User: The target is the head fiber protein from the Terrabacteria group.

Target sequence: MTRNTHNYFAHGGSELVIGGKLTFLPGATIEGGDDLFGQSEPVAQIAYIADSEATTIAALKDDFNGLLAAIRNAGLTASGQ

Starting binder: SMSAKEKKAAILNILKDMMREINEVDAVEKAAKKGGKKAQRRAKRATKAAVKNYNRNMRKIMAILQ

Predicted structure:
């Protein structure tokens, strides 16, 4: 008897091994999978940000707004935070 | 060792604190325009402290991202 299985349960069912294809049809949802698909995308790199040299609060506000823009562009708050 | 979710929450909280301090100091500076020398010195000290705190918090954010 020949067994050729790319997708199988291991360790008494506590592990699912995907050695082949896993397909999600339209409308499928994944609960508890936040880490599964985030790991394949590298964390966006944020550009180097130097210390503020502001001497007024208005200049500091400008520097802070620049920091916010850099964080948004890096995708760190893409969920609308 | 922080998860990605925990890192985002920590950065958001730091940003919120930074924004709150900047808004407070902005209000102090505006009020100082109507005050005397004592109010103006307080506003200058508050601005200097806010810049120092901004740089410290920005470095914290950068450390979390590394």
């Amino acid at each position: 008897m020949t067994r050729n299985t790319h997708n199988y349960f291991a360790h008494g069912g506590s592990e699912l091994v995907i050695g082949g294809k896993l397909t999600f049809l339209p409308g499928a949802t994944i609960e508890g999978g936040d880490d599964l698909f985030g790991q394949s995308e590298p964390v966006a790199q944020i550009a180097y940000i130097a210390d503020s040299e502001a001497t007024t609060i208005a200049a500091l506000k400008d520097d802070f707004n620049g920091l916010l823009a850099a964080i948004r562009n890096a995708g760190l708050t893409a969920s609308g935070q | 060792s922080m998860s990605a979710k925990e890192k985002k929450a920590a950065i958001l909280n730091i940003l919120k604190d930074m924004m709150r301090e900047i808004n407070e100091v902005d209000a102090v500076e505006k009020a100082a325009k109507k005050g005397g020398k004592k109010a103006q010195r307080r506003a200058k000290r508050a601005t200097k402290a806010a810049v120092k705190n901004y740089n410290r918090n920005m470095r914290k954010i950068m450390a979390i991202l590394q």

All structures and effects on binding here are computed predictions, not laboratory measurements.

What does V25Q/A50E/Y54R do to the binder? Its V25 touches target I57, A50 grazes target L60, and Y54 lies against target S52, L60, D63, F64 and L67, hydrogen-bonding to the D63 backbone.

Advisor: It is computed to be strongly unfavorable, with no reliable binding mode. Putting charged arginine into Y54's largely hydrophobic site is a plausible cause.

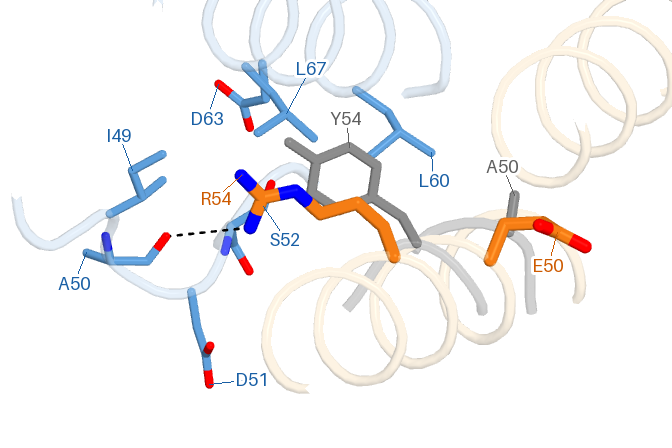
Y54R and A50E near target L60, D63 and L67, with old side chains gray, new ones orange and target residues blue. These views use one predicted model apiece and draw its polar contacts as dashes; the text goes by what most predictions agree on, which may be fewer bonds.

User: What about K8E/L15K/A46L? K8 skims target L76, L15 contacts target F64, L68 and I71, and A46 has no stable partner.

Advisor: This design is computed to be favorable and becomes the best so far. K15 keeps only target L68, while E8 and L46 make no lasting contact, so the contacts don't explain the gain.

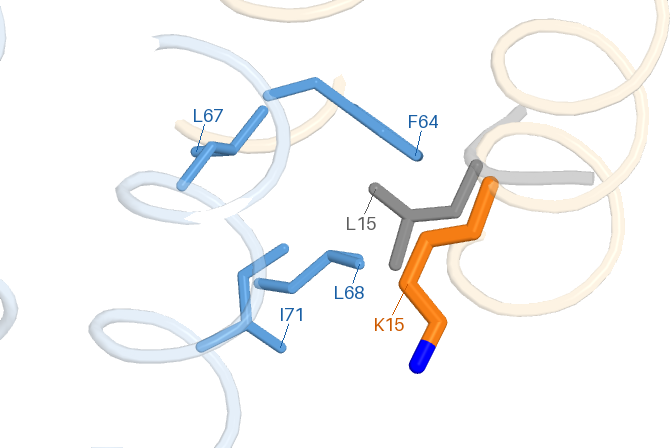
L15K beside target F64, L68 and I71.

User: And D26T/E29R/Y54A? D26 and E29 touch target I57, D26 forms a salt bridge with target K61, and Y54 fills its hydrophobic site.

Advisor: The computed effect is very unfavorable, leaving the binder's placement uncertain. Removing both the ring and the acid that pairs with target K61 probably weakens two anchors.

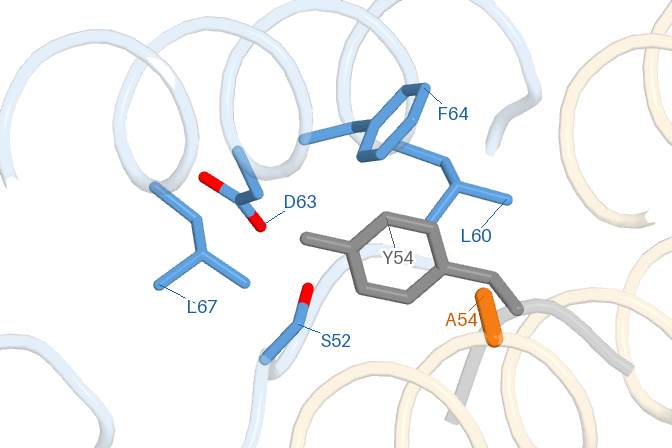
Y54A beside target L60, D63 and F64.

User: How does V25I/Y54H/R59M fare? V25 meets target I57, Y54 reaches from target S52 to L67, and R59 pairs with target D51.

Advisor: It is computed to be unfavorable. I25 retains target I57, but H54 holds only target L60 and F64, and M59 loses the salt bridge. Either loss could be responsible.

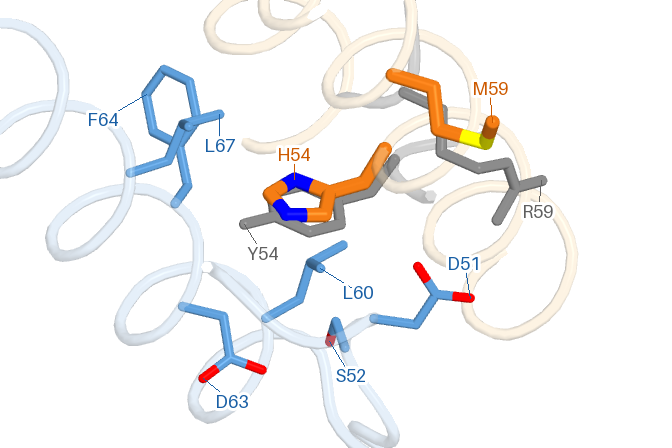
Y54H and R59M near target D51, L60 and F64.

User: What of I11L/D26I/N55D? I11 brushes target I71, and D26 pairs with target K61. N55 touches target D51 and S52, hydrogen-bonding to the S52 backbone.

Advisor: Together they are computed to be highly unfavorable, and no dependable complex emerges. I26 cannot form a salt bridge, and D55 may repel target D51.

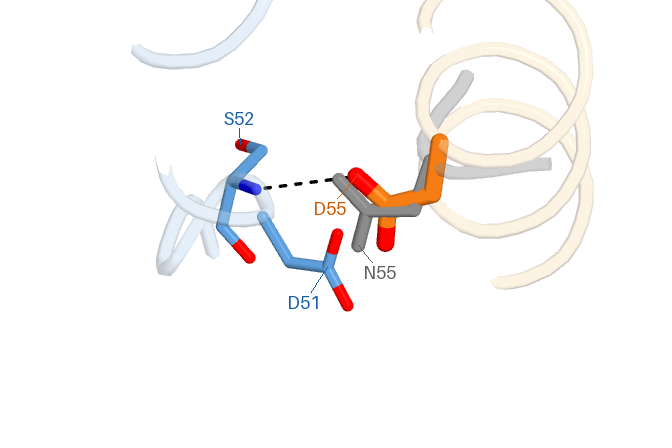
N55D beside target D51 and S52.

User: Take I22P/E29Y/T47V. I22 sits against target I57, L60, K61 and F64, E29 against target I57, and T47 against target T56.

Advisor: That is computed to be strongly unfavorable, with no clear binding geometry. Proline likely distorts the binder's first helix at a central contact.

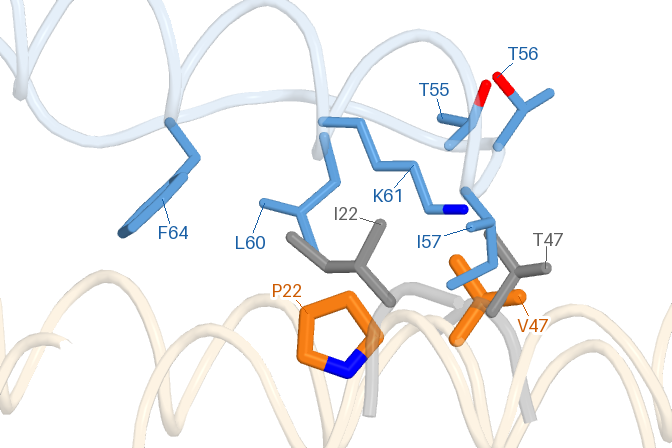
I22P and T47V near target T56, L60 and F64.

User: And I22Y/T47K/M58W? I22 lies by target L60 and F64, T47 by target T56, and M58 by target I49 and L67.

Advisor: The set is computed to be very unfavorable, without a trustworthy placement. Large rings may crowd the spaces that isoleucine and methionine fit.

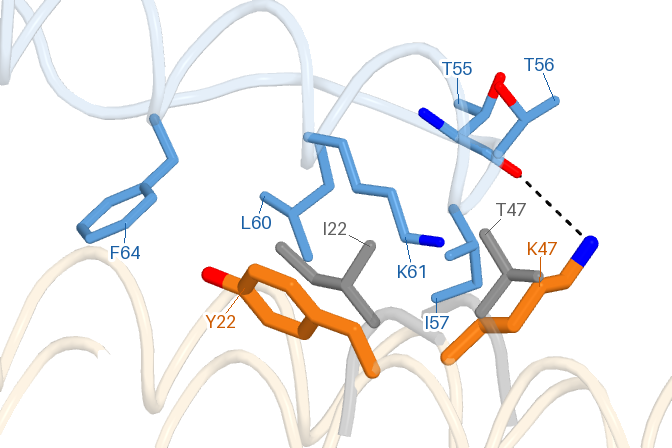
I22Y and T47K near target T56, L60 and F64.

User: What happens with E29D/N55L/L65K? E29 touches target I57, N55 bonds to the target S52 backbone, and L65 rests on target I46.

Advisor: Binding is computed to change very unfavorably, and the complex is poorly defined. Leucine's side chain cannot hydrogen-bond, and K65 may bring charge onto a hydrophobic patch.

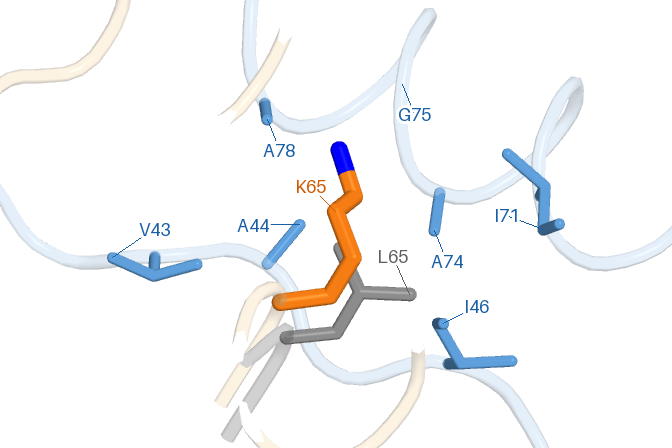
L65K near target I46, I71 and A74.

User: How about K15F/Y54I/M58F? K15 contacts target L68, Y54 bonds to the target D63 backbone, and M58 meets target I49 and L67.

Advisor: Though all three new residues are hydrophobic, the design is computed to be strongly unfavorable, with no settled binding mode. Shape and tyrosine's hydrogen bond may matter more than hydrophobicity alone.

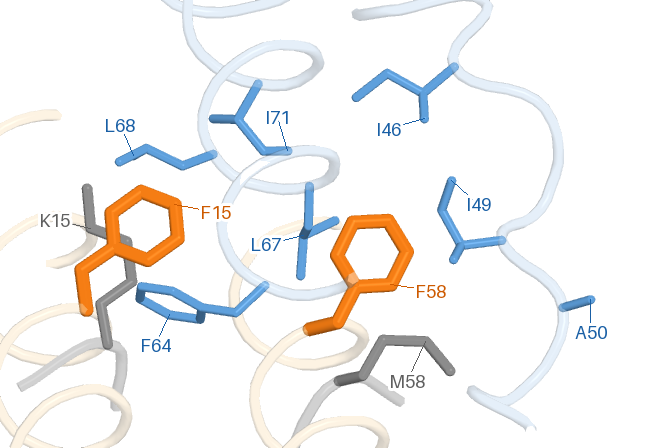
K15F and M58F near target I49, L67 and L68.

User: What does M19K/E29H/M62S do? M19 touches target F64, E29 target I57, and M62 target I46 and I49.

Advisor: It is computed to be roughly neutral and is not kept. K19 and H29 preserve their contacts, while S62 only grazes target I46. These positions seem fairly tolerant.

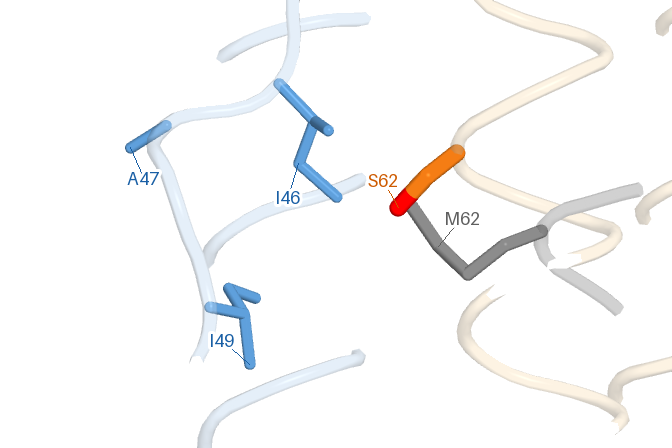
M62S beside target I46 and I49.

User: And M19K/V25A/Y54L? M19 meets target F64, V25 target I57, and Y54 the stretch from target S52 to L67.

Advisor: This combination is computed to be unfavorable. K19 keeps target F64, A25 scarcely reaches target I57, and L54 retains only target L60 and F64. Since M19K also appears in the neutral design, the other two edits are likelier causes.

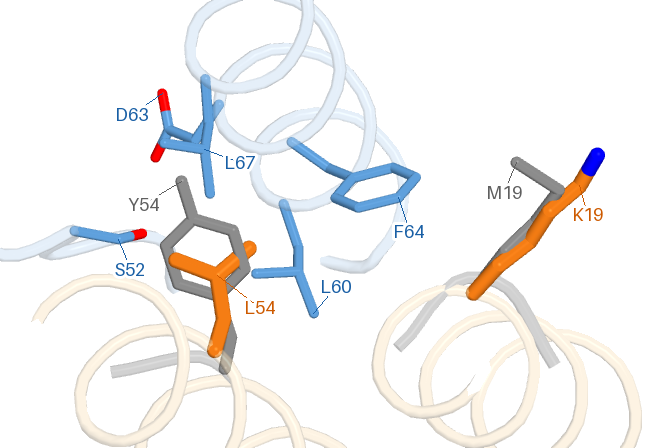
Y54L and M19K near target L60, F64 and L67.

User: What about I11V/E29D/Q66N? I11 skims target I71, E29 touches target I57, and Q66 has no regular partner.

Advisor: The result is computed to be favorable, making it the best design so far. V11 settles against target I71, D29 keeps target I57, and N66 hydrogen-bonds to the target I46 backbone. That bond may secure the binder's tail, though no edit is isolated.

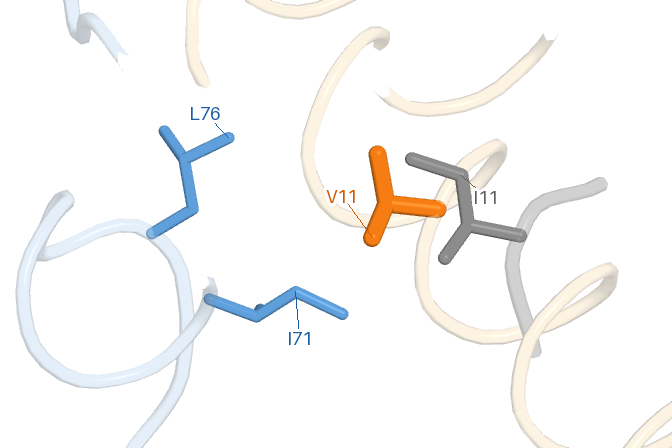
I11V near target I71 and L76.

User: How does T47S/N55H/N66I fare? T47 touches target T56 and I57, while N55 and N66 bond to the backbones of target S52 and I46.

Advisor: It is computed to be highly unfavorable, with the binder's position unresolved. Replacing both asparagines probably disrupts their backbone bonds.

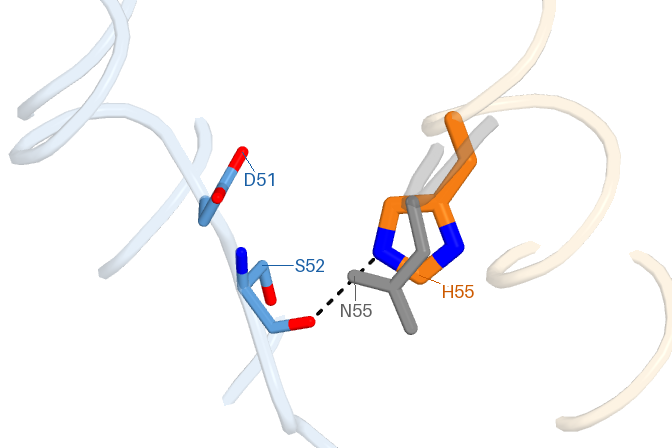
N55H beside target D51 and S52.

User: Take D26R/N55Y/M58R. D26 pairs with target K61, N55 bonds to target S52, and M58 contacts target I49 and L67.

Advisor: These edits are computed to be very unfavorable, yielding no credible complex. R26 may repel target K61, and Y55 and R58 may be too bulky.

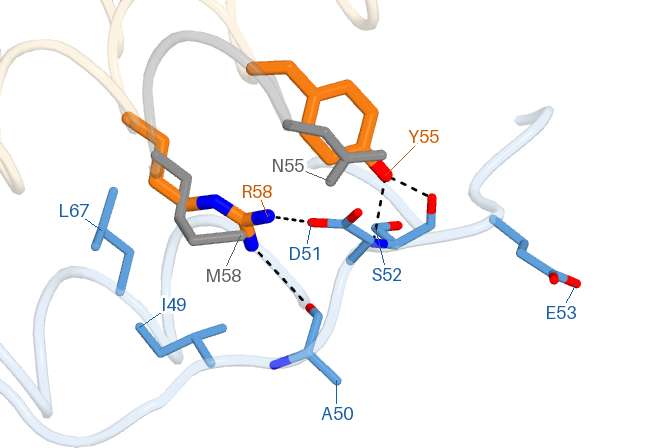
M58R and N55Y near target I49, S52 and L67.

User: And K15L/Y54H/M58K? K15 touches target L68, Y54 spans target S52 to L67, and M58 meets target I49 and L67.

Advisor: The change is computed to be unfavorable. L15 regains target F64 and I71, and K58 keeps methionine's partners while bonding to the target A50 backbone. H54 again holds only target L60 and F64, which may outweigh those additions.

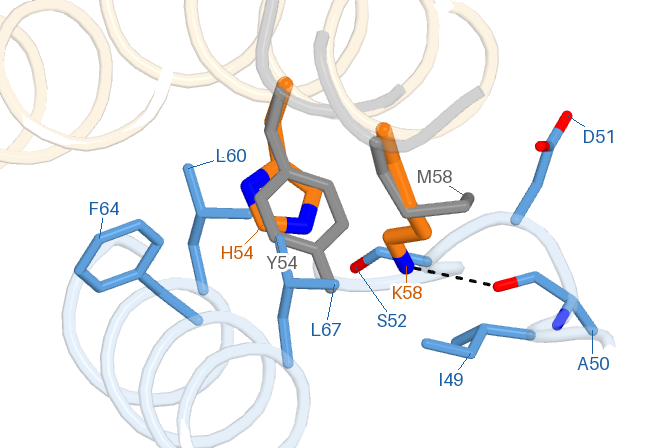
Y54H and M58K near target A50, L60 and F64.

User: What of V51T/M62Q/L65W? V51 contacts target S52, A54 and L60, M62 target I46, Y48 and I49, and L65 target I46 and L76.

Advisor: This one is computed to be favorable and is now the best design so far. T51, Q62 and W65 hydrogen-bond to the backbones of target A54, A47 and A44, respectively, and W65 keeps leucine's contacts. Satisfying exposed loop backbone likely outweighs the packing lost at 51 and 62.

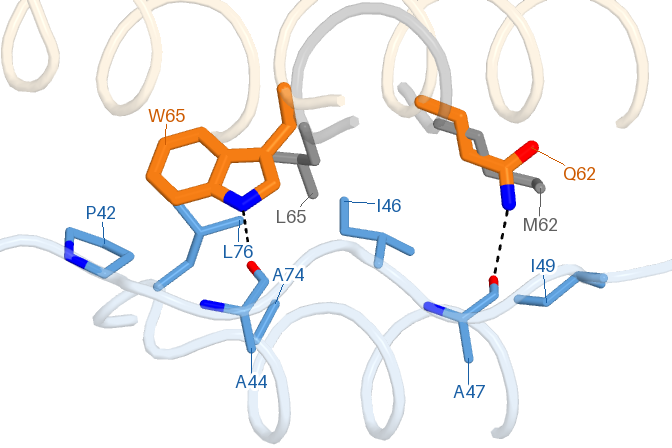
L65W and M62Q near target A44, I46 and A47.

User: How about A4S/E8K/T47H? A4 has no stable partner, E8 touches target L76 and bonds to the target T77 backbone, and T47 meets target T56.

Advisor: The design is computed to be unfavorable. S4 stays unengaged, and H47 adds target T55 and a bond to the target T56 backbone. However, K8 and T51 lack the bonds to target T77 and A54, which may cost more.

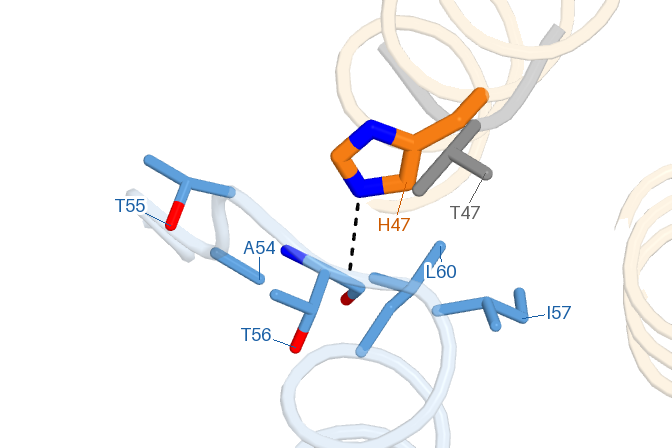
T47H beside target A54, T55 and T56.

User: And M19A/T51V/W65L? M19 contacts target F64 and L68, while T51 and W65 bond to the backbones of target A54 and A44.

Advisor: It is computed to be unfavorable. V51 and L65 recover their earlier packing but lose both bonds, which suggests the bonds are useful, although A19 also gives up target L68.

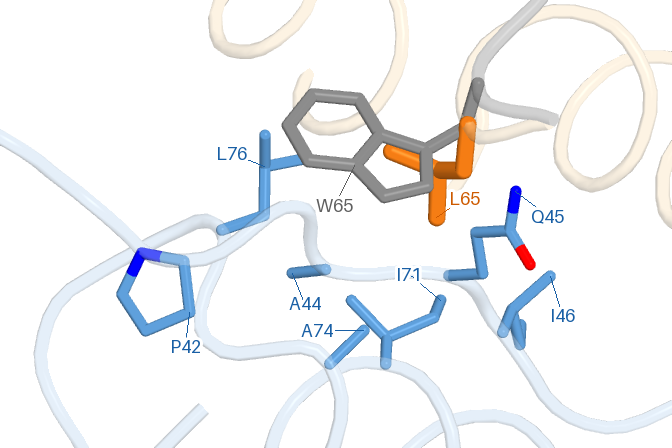
W65L near target A44, I46 and L76.

User: Which design is best overall, and what does this target want?

Advisor: The best carries K8E/L15K/A46L, I11V/E29D/Q66N and V51T/M62Q/L65W. It is computed to be far more favorable than the start, with a confidently predicted interface.

Its sequence: SMSAKEKEAAVLNIKKDMMREINEVDAVDKAAKKGGKKAQRRAKRLTKAATKNYNRNMRKIQAIWN

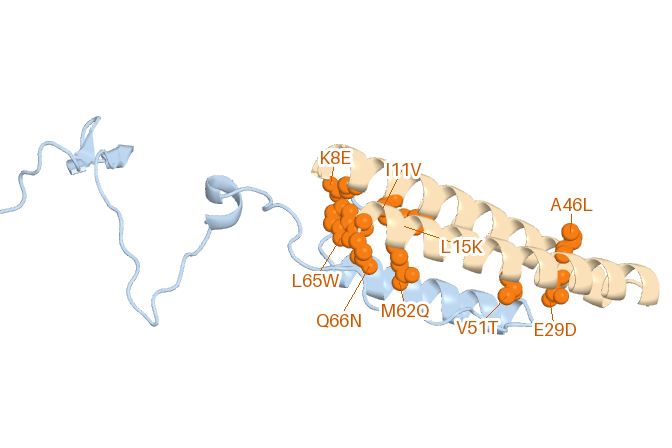
The whole final complex, with the target pale blue, the binder pale orange and side chains that differ from the start as orange spheres.

The predictions favor a hydrophobic core of binder M18, I22, Y54 and M58 against target I49, L60, F64 and L67. Tyrosine appears especially suited to 54, combining broad packing with a bond to the target D63 backbone. Beside this core, they favor an acid at binder 26 for target K61 and arginine at 59 for target D51.

Along the target's loops, they favor side chains that hydrogen-bond to backbone: binder E8, T51, N55, Q62, W65 and N66. Binder positions 19 and 29 seem more forgiving.

Because edits come in groups, individual blame is uncertain, but the predictions argue against replacing binder Y54, N55 or D26, putting proline or tyrosine at 22, and putting rings or positive charge at 58.